# A nanobody against the small subunit of acetolactate synthase

The surface covered by this nanobody spans a helix, several stretches of strand and the neighboring loops of its target, the small subunit of acetolactate synthase from Alteromonadaceae. The sequence used may represent a single domain of that protein. All structures and changes in binding described here are predictions from a computational model, not experimental observations.

Target sequence: MQYQIELHLNNQPAALERVLQVVRYRQFQLEALQMQPQGQDKLTVQLKVSGQQSINILTSQLNKLYDLARLTIQHELPLQATA

Starting nanobody: QVQLQESGGGLVAAGGSLRLSCAASGNISSFLFIGWYRQAPGKERELVASIISSGGTNYADSVKGRFTISRDNAKNTVYLAMASLKPEDTAVYYCAALDLAYLLSGRGGLASLFYWGQGTQVTVSS

Here is the predicted structure of the unmutated complex.
């Protein structure tokens, strides 16, 4: 199953690294990445991820990062992937 | 410190093709993300195409099917092949890379995570 997640990160040095660590820790694969800097201290990130586990496991843990970064999670219709 | 150098820009007629190159002074296999951005006069810089370390690519809708990003690790270079060029593709094109080592250091702001090239002008005449 493939999913797309949109994140709005504030100026916190480790925020992007922590997001990527959670994706890896929950055994999702990063399939694509878009990043758009927004001035000096914000970054809009779109992740396309794939995995066998429930997406709720990933999104629940990403929501816990709210104290370090602001997150907006968008669910898109799953895309069929060849593995 | 990594330096990025773009080349391959120029003046081309509508419908023509160009290939941009981004040569890196450091090992490009260490970058999580490499992207081509463009900025037209009076507009904000926008992402055109990107490639991540695993090989996954992404394209802006306005260039999908016409532009192709690729990389050659042996030459330490990322390319943007542009075909069927339109006048609205006229812009300064920038190469940018996200340095994983800088990310792990925890220094600076999010905008400073990127190394940027100096840019190369692409002008498409009608």
């Amino acid at each position: 199953m493939q999913y797309q997640i949109e994140l709005h990160l504030n100026n916190q040095p480790a925020a992007l690294e922590r997001v990527l660590q959670v994706v890896r820790y929950r055994q999702f694969q990063l399939e694509a990445l878009q990043m758009q800097p927004q001035g000096q201290d914000k970054l809009t990130v779109q992740l396309k991820v794939s995995g066998q586990q429930s997406i709720n496991i990933l999104t629940s843990q990403l929501n816990k990062l709210y104290d370090l970064a602001r997150l907006t999670i968008q669910h898109e219709l799953p895309l069929q992937a060849t593995a | 410190q990594v330096q990025l150098q773009e080349s391959g820009g120029g003046l081309v007629a509508a419908g023509g093709s160009l290939r941009l190159s981004c040569a890196a002074s450091g090992n490009i296999s260490s970058f999580l993300f490499i992207g081509w951005y463009r900025q037209a006069p009076g507009k904000e810089r926008e992402l055109v195409a990107s490639i991540i370390s695993s090989g996954g690519t992404n394209y802006a809708d306005s260039v999908k099917g016409r532009f192709t990003i690729s990389r050659d690790n042996a030459k330490n270079t990322v390319y943007l092949a542009m075909a069927s060029l339109k006048p609205e593709d006229t812009a300064v094109y920038y190469c940018a890379a996200l340095d994983l080592a800088y990310l792990l250091s925890g220094r600076g702001g999010l905008a400073s995570l990127f190394y940027w090239g100096q840019g190369t002008q692409v002008t498409v005449s009608s």

Residues are numbered sequentially along each chain, without an antibody numbering scheme. In the starting complex, the binder's framework and its first two complementarity-determining loops, CDR1 and CDR2, lie mainly along the target strand from Leu30 to Gln36. CDR3 reaches the helix bearing Leu16 and Glu17, the strand residue Met35, and the region around Asn11 and Leu43.

Every mutation is in the binder. Each variant is built from and compared with the reference, meaning the best design up to that point.

## CDR2 beside the strand

N58S raises the predicted affinity. Asn58 of CDR2 packs against target Gln34 and forms a hydrogen bond with it, and the shorter serine does both as well. Elsewhere, binder Leu110 gains a contact with target Gln12. A smaller polar group may fit more easily beside Gln34, although the nearly unchanged contacts offer no firm explanation. This variant becomes the reference.

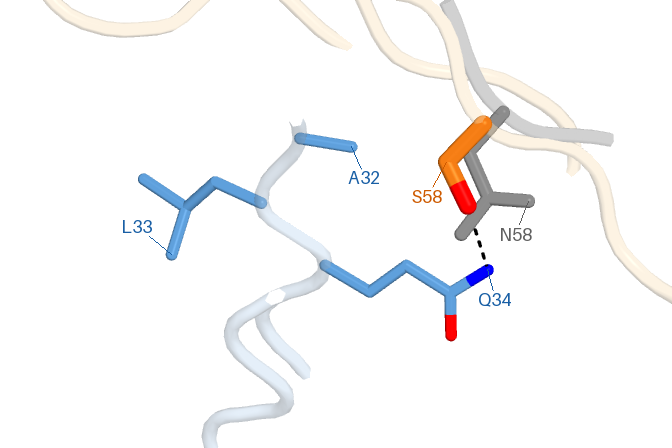
N58S is shown beside target Ala32, Leu33 and Gln34, with the old side chain in gray, the new one in orange and the target's residues in blue. These views use one predicted model apiece and draw its polar contacts as dashes; the discussion ignores those that don't recur across predictions.

## CDR3 along the loops and helix

G108K leaves the predicted affinity essentially unchanged. Gly108 only grazes Pro13 in the target helix, and lysine does no more despite its length and charge. The added side chain apparently finds no partner, and glycine stays.

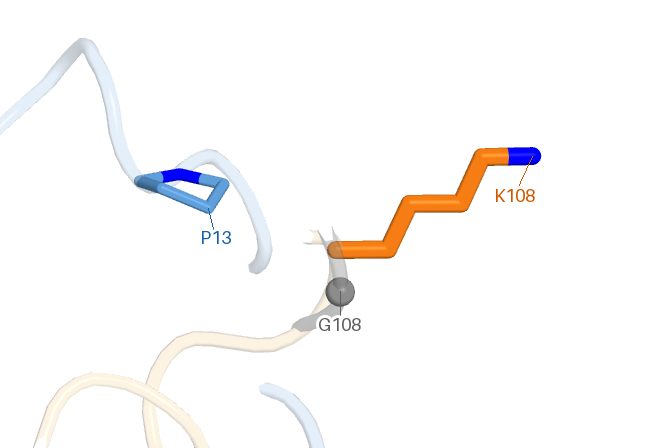
G108K is shown with target Pro13.

The double mutation G109S+L110Y is favored by the calculation. Binder Gly109 makes only glancing contact with the target, whereas serine packs against the loop residue Gln40 and hydrogen-bonds to it. Binder Leu110 already lies against two target segments, Leu9 to Pro13 and Asp41 to Leu43. Tyrosine keeps that packing and adds hydrogen bonds to the backbone of Asn10 and Gln12, while its own backbone bonds with that of Gln40.

A ring with a polar tip plausibly suits a site that offers both packing surface and backbone groups. Because the mutations arrive together, neither can be given the credit alone. Both are carried forward.

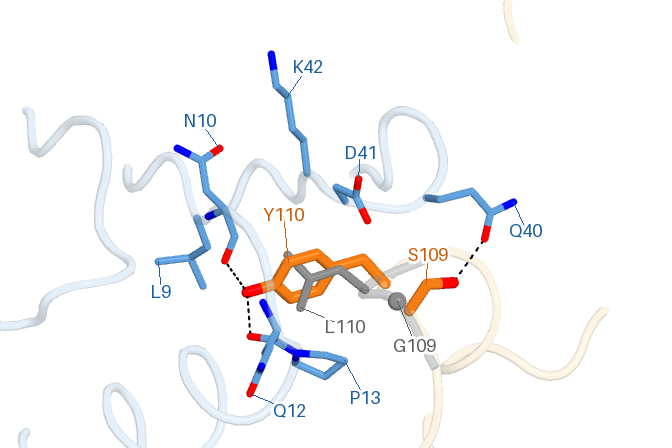
G109S+L110Y is shown among target Leu9, Asn10, Gln12, Pro13, Gln40, Asp41 and Lys42.

With L104R, the predicted effect is positive. Leu104 of CDR3 rests against Glu17 on the target helix but cannot complement its negative charge. Arginine preserves the packing and forms a salt bridge with the glutamate. It also comes close to the like charge of target Arg24, but the attraction seems to outweigh any repulsion. Arg104 joins the reference.

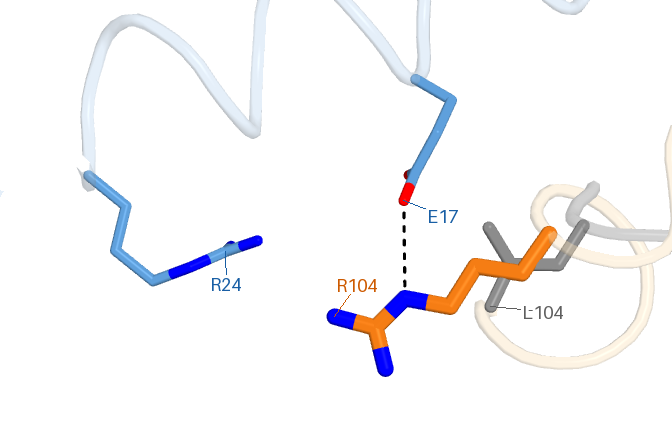
L104R is shown with target Glu17 and Arg24.

S109G+Y110L, which restores the original residues at these two positions, ranks worse. Leucine still packs against much of the same target surface, but it loses Leu9 and Pro13, along with the hydrogen bonds that Tyr110 makes to the backbone of Asn10, Gln12 and Gln40. Binder Ser109 touches the target only lightly in this model of the reference, as does its glycine replacement. The contacts therefore point toward position 110, though the paired change cannot establish that. Serine and tyrosine are retained.

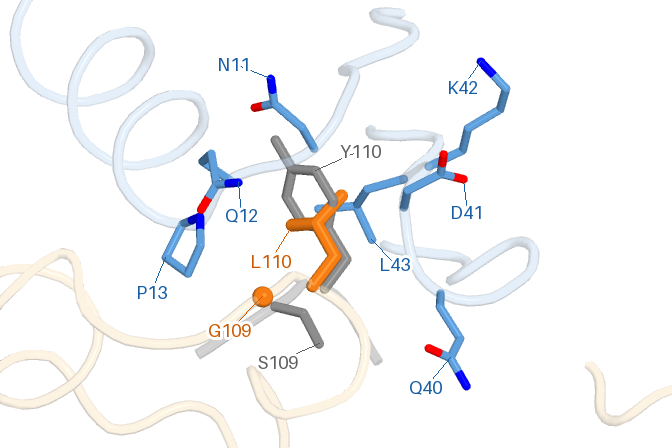
S109G+Y110L is shown with target Asn11 to Pro13 and Gln40 to Leu43.

L113V ranks about level with the reference. Leucine and valine at this CDR3 position both pack on target Pro13, suggesting that the contact can be made by nonpolar side chains of somewhat different lengths. Leu113 is kept.

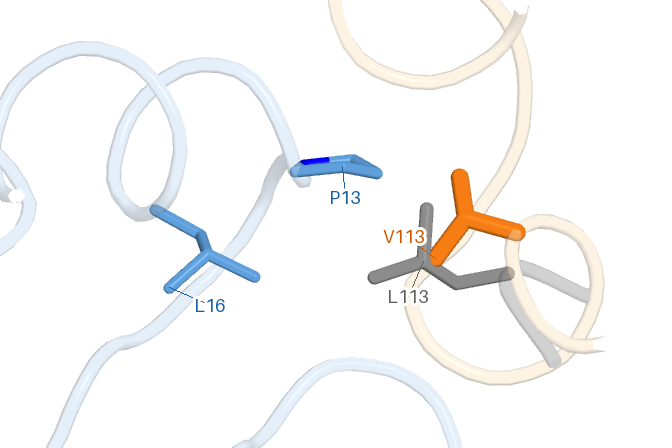
L113V is shown near target Pro13 and Leu16.

## The patch around Met35

L98E is strongly disfavored by the calculation. Leu98 of CDR3 packs against Met35 on the target strand, which is also contacted by binder Phe33 and Phe114. With glutamate, the model gives no reliable placement of the binder, so new contacts cannot be described. A likely cause is the cost of stripping water from a carboxylate in such nonpolar surroundings. The mutation is discarded.

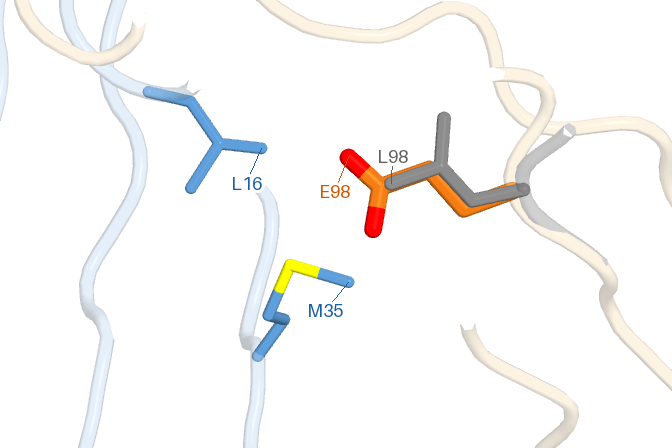
L98E is shown near target Leu16 and Met35, with the variant laid onto the earlier design's pose.

At the same position, L98I gives a higher predicted affinity. Isoleucine packs on target Met35 as leucine does, retaining the hydrocarbon character while moving the branch closer to the backbone. Elsewhere, binder Phe33 loses its contact with target Gln34, and binder Leu47 loses a backbone hydrogen bond to target Gln36. These changes do not explain the gain, which may reflect a subtler fit of shape. Taken with the glutamate result, it suggests a preference for nonpolar side chains here. Ile98 enters the reference.

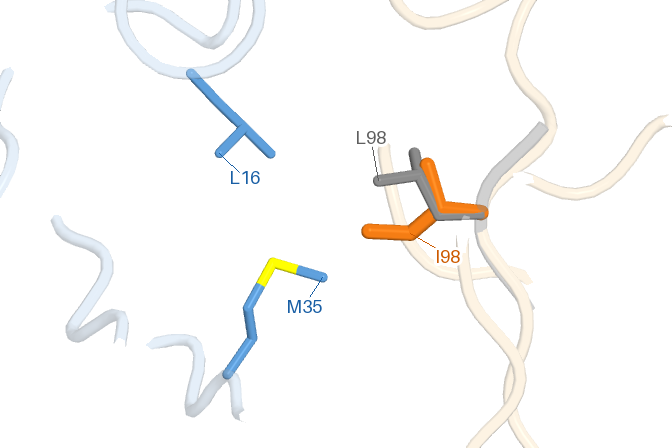
L98I is shown near target Leu16 and Met35.

## Side chains facing the helix, loops and strand

Predicted affinity falls sharply with L103G+Y110D. In the reference, binder Leu103 packs against Pro13, Leu16 and Glu17 of the target helix, while Tyr110 spans the two neighboring target segments. Neither glycine nor aspartate keeps a stable contact, and binder Ser109 also loses its packing and hydrogen bond with target Gln40. Glycine has no side chain to cover the helix, and aspartate is short and charged where tyrosine is broad and aromatic. Either change could be costly, and their shares cannot be separated. Neither is kept.

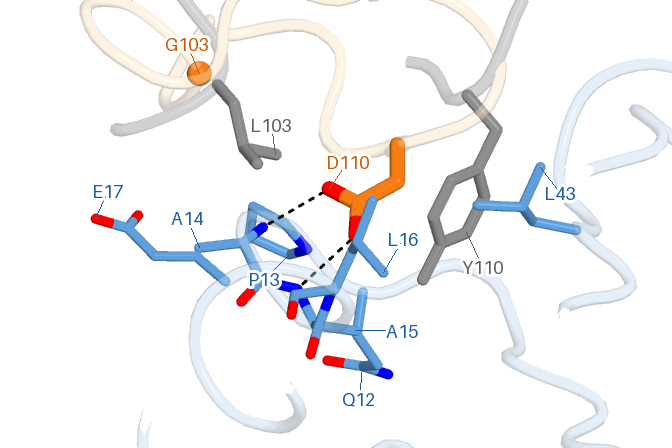
L103G+Y110D is shown with target Gln12 to Glu17 and Leu43.

Y110H on its own lowers the predicted affinity. Histidine is aromatic and can form hydrogen bonds, yet it holds none of the tyrosine's contacts steadily, and binder Ser109 again comes away from target Gln40. Binder Leu47 regains its backbone bond to target Gln36 and binder Ile52 picks up target Glu31, evidently without making up the loss. This single mutation supports a role for Tyr110 itself, probably through its larger ring and the reach of its hydroxyl. The reference is unchanged.

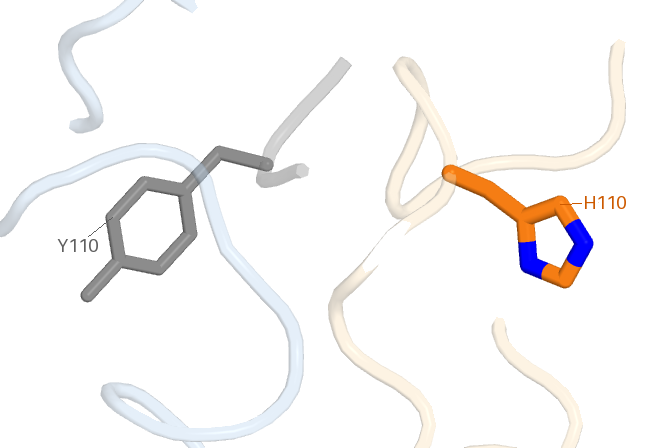
Y110H is shown with the old binder laid onto the new pose, and no target residue is near enough to be drawn.

The variant I52F ranks far worse. Ile52 of CDR2 packs against Leu30, Ala32 and Leu33 of the target strand. Phenylalanine touches all of these and adds Glu31, while binder Ser109 loses its packing on target Gln40. Those differences do not account for so large a drop. The rigid ring may crowd a space suited to isoleucine, and touching more of the target need not mean fitting it better. Ile52 remains.

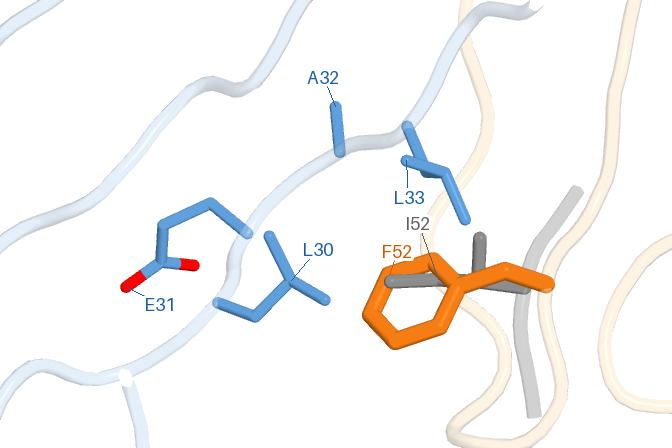
I52F is shown against target Leu30, Glu31, Ala32 and Leu33.

For L103Y, the predicted effect is negative. Tyrosine gives up the packing of binder Leu103 on target Pro13, Leu16 and Glu17, and instead hydrogen-bonds to the backbone of Ala14. The bond between binder Leu47 and target Gln36 also returns. Close aliphatic packing on this helix appears to be worth more than the new polar contacts, a reading consistent with the earlier variant containing Gly103. Leucine is retained.

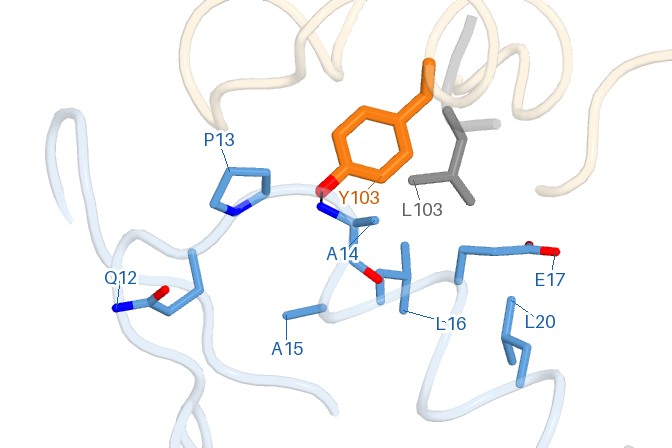
L103Y is shown beside target Gln12 to Glu17 and Leu20.

## CDR3 near Gln40, Glu17 and Pro37

A111Q has a neutral predicted effect. Binder Ala111 packs on target Gln40, and glutamine extends that contact to Gly39 in the same loop. Its amide gains no hydrogen bond, which may be why the extra reach brings no clear benefit. Alanine stays.

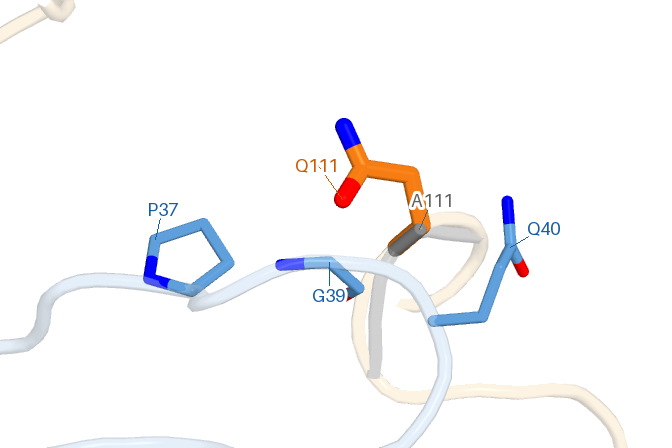
A111Q is shown with target Pro37, Gly39 and Gln40.

The calculation scarcely distinguishes R104K from the reference. Lysine still packs on target Glu17, but it shows neither the arginine's salt bridge nor its close approach to target Arg24. The lost attraction and the relieved repulsion may offset each other. Since arginine ranks above leucine and lysine keeps pace with arginine, a positive charge near Glu17 may matter more than one particular salt bridge. Arg104 is kept.

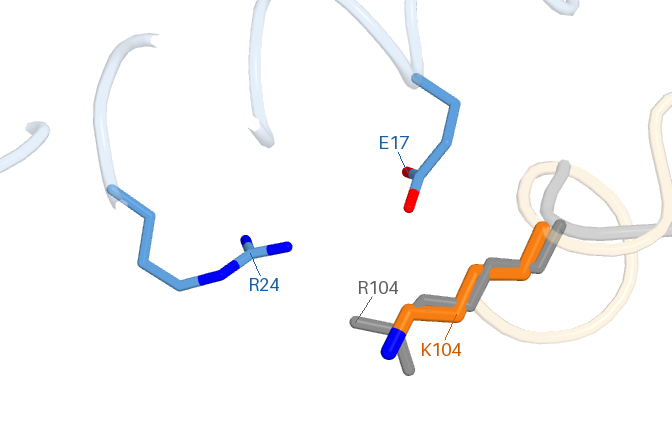
R104K is shown with target Glu17 and Arg24.

Predicted affinity also holds steady with S109T. Threonine, like serine, offers a hydroxyl on a short side chain, and it preserves both the hydrogen bond and the packing with target Gln40. Its extra methyl group seems to be accommodated without advantage, so the reference keeps Ser109.

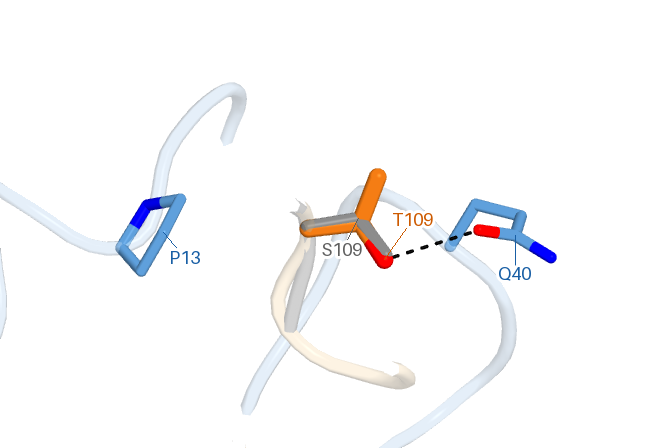
S109T is shown with target Pro13 and Gln40.

F114R makes the predicted affinity much lower. Phe114 of CDR3 lies on a nonpolar patch formed by target Met35, Pro37 and Leu43, whereas arginine makes no lasting contact with the target. The disturbance spreads: binder Leu32 loses target Leu20 and Leu33, and binder Arg104 no longer packs on target Glu17. Binder Leu113 gains contact with target Met35, and binder Leu47 recovers its bond to target Gln36, but these apparently do little to compensate. As at position 98, a charge seems poorly suited to the surface around Met35, and the phenyl ring may also help seat the rest of the binder. Phe114 remains.

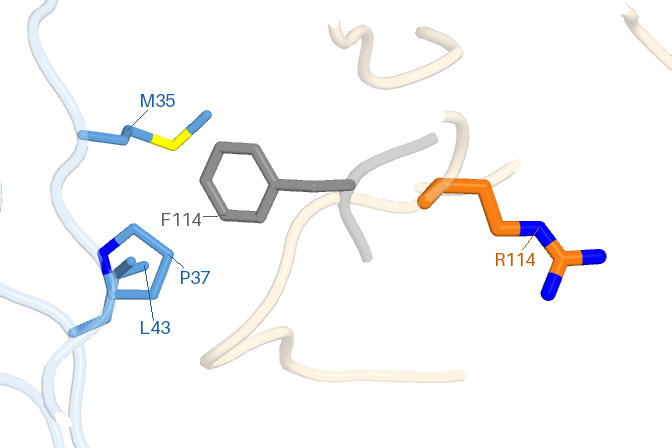
F114R is shown with target Met35, Pro37 and Leu43.

S109K is disfavored by the calculation. The hydrogen bond and packing between binder Ser109 and target Gln40 disappear, and lysine merely brushes Gln12. Next door, binder Tyr110 loses its packing on target Leu9 and Asn10 and its hydrogen bond to the Asn10 backbone. The binder gains contacts elsewhere, from Leu47 to target Gln36, Ile52 to Glu31 and Leu113 to Leu16. Given that threonine is tolerated, the long, charged lysine probably fits poorly here and unsettles the adjacent tyrosine. It is not adopted.

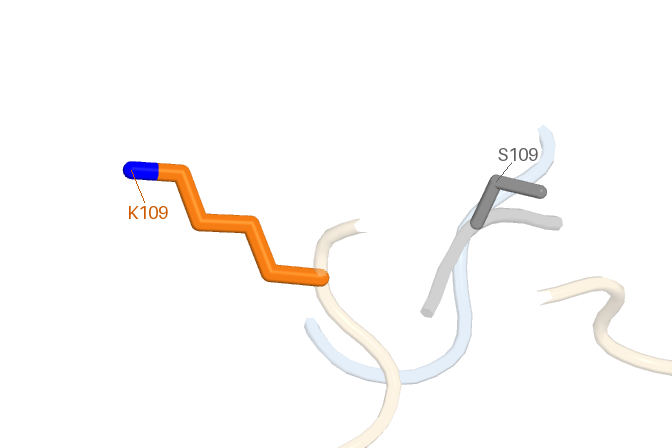
S109K is shown with the old binder laid onto the new pose, where no target residue lies close enough to appear.

## The assembled interface

The best design overall carries N58S+L98I+L104R+G109S+L110Y. It ranks far better than the starting nanobody, and its interface is predicted with confidence.

Final nanobody: QVQLQESGGGLVAAGGSLRLSCAASGNISSFLFIGWYRQAPGKERELVASIISSGGTSYADSVKGRFTISRDNAKNTVYLAMASLKPEDTAVYYCAAIDLAYLRSGRGSYASLFYWGQGTQVTVSS

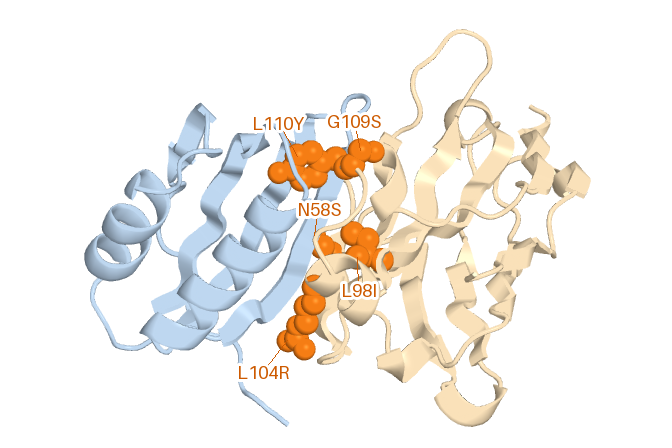
The whole final complex is shown with the target in pale blue, the binder in pale orange and the side chains that differ from the start as orange spheres.

## What this target asks of a binder

Along the target strand, the predictions favor nonpolar side chains of suitable shape. Binder Ile98 and Phe114 cover Met35, with the phenylalanine extending to Pro37 and Leu43, and Ile52 fits against Leu30, Ala32 and Leu33. A small polar serine at binder position 58 suits target Gln34. Binder Leu32, Phe33 and Leu47 add packing, while Tyr37, Arg45 and Ser50 supply hydrogen bonds along the strand, though none of these is tested by mutation.

On the target helix, the calculation favors leucine at binder position 103 against Pro13 and Leu16, and arginine or lysine at 104 beside Glu17. At the target loops, it favors tyrosine at binder position 110, which combines broad packing with hydrogen bonds to the backbone, and a short hydroxyl-bearing residue at 109 facing Gln40. Binder positions 108, 111 and 113 tolerate the substitutions tried, with no clear gain.

The predictions argue against placing charge on the Met35 patch through binder positions 98 or 114, enlarging Ile52 or Leu103 to an aromatic residue, exchanging Tyr110 for a smaller side chain, or putting a long charged residue at 109.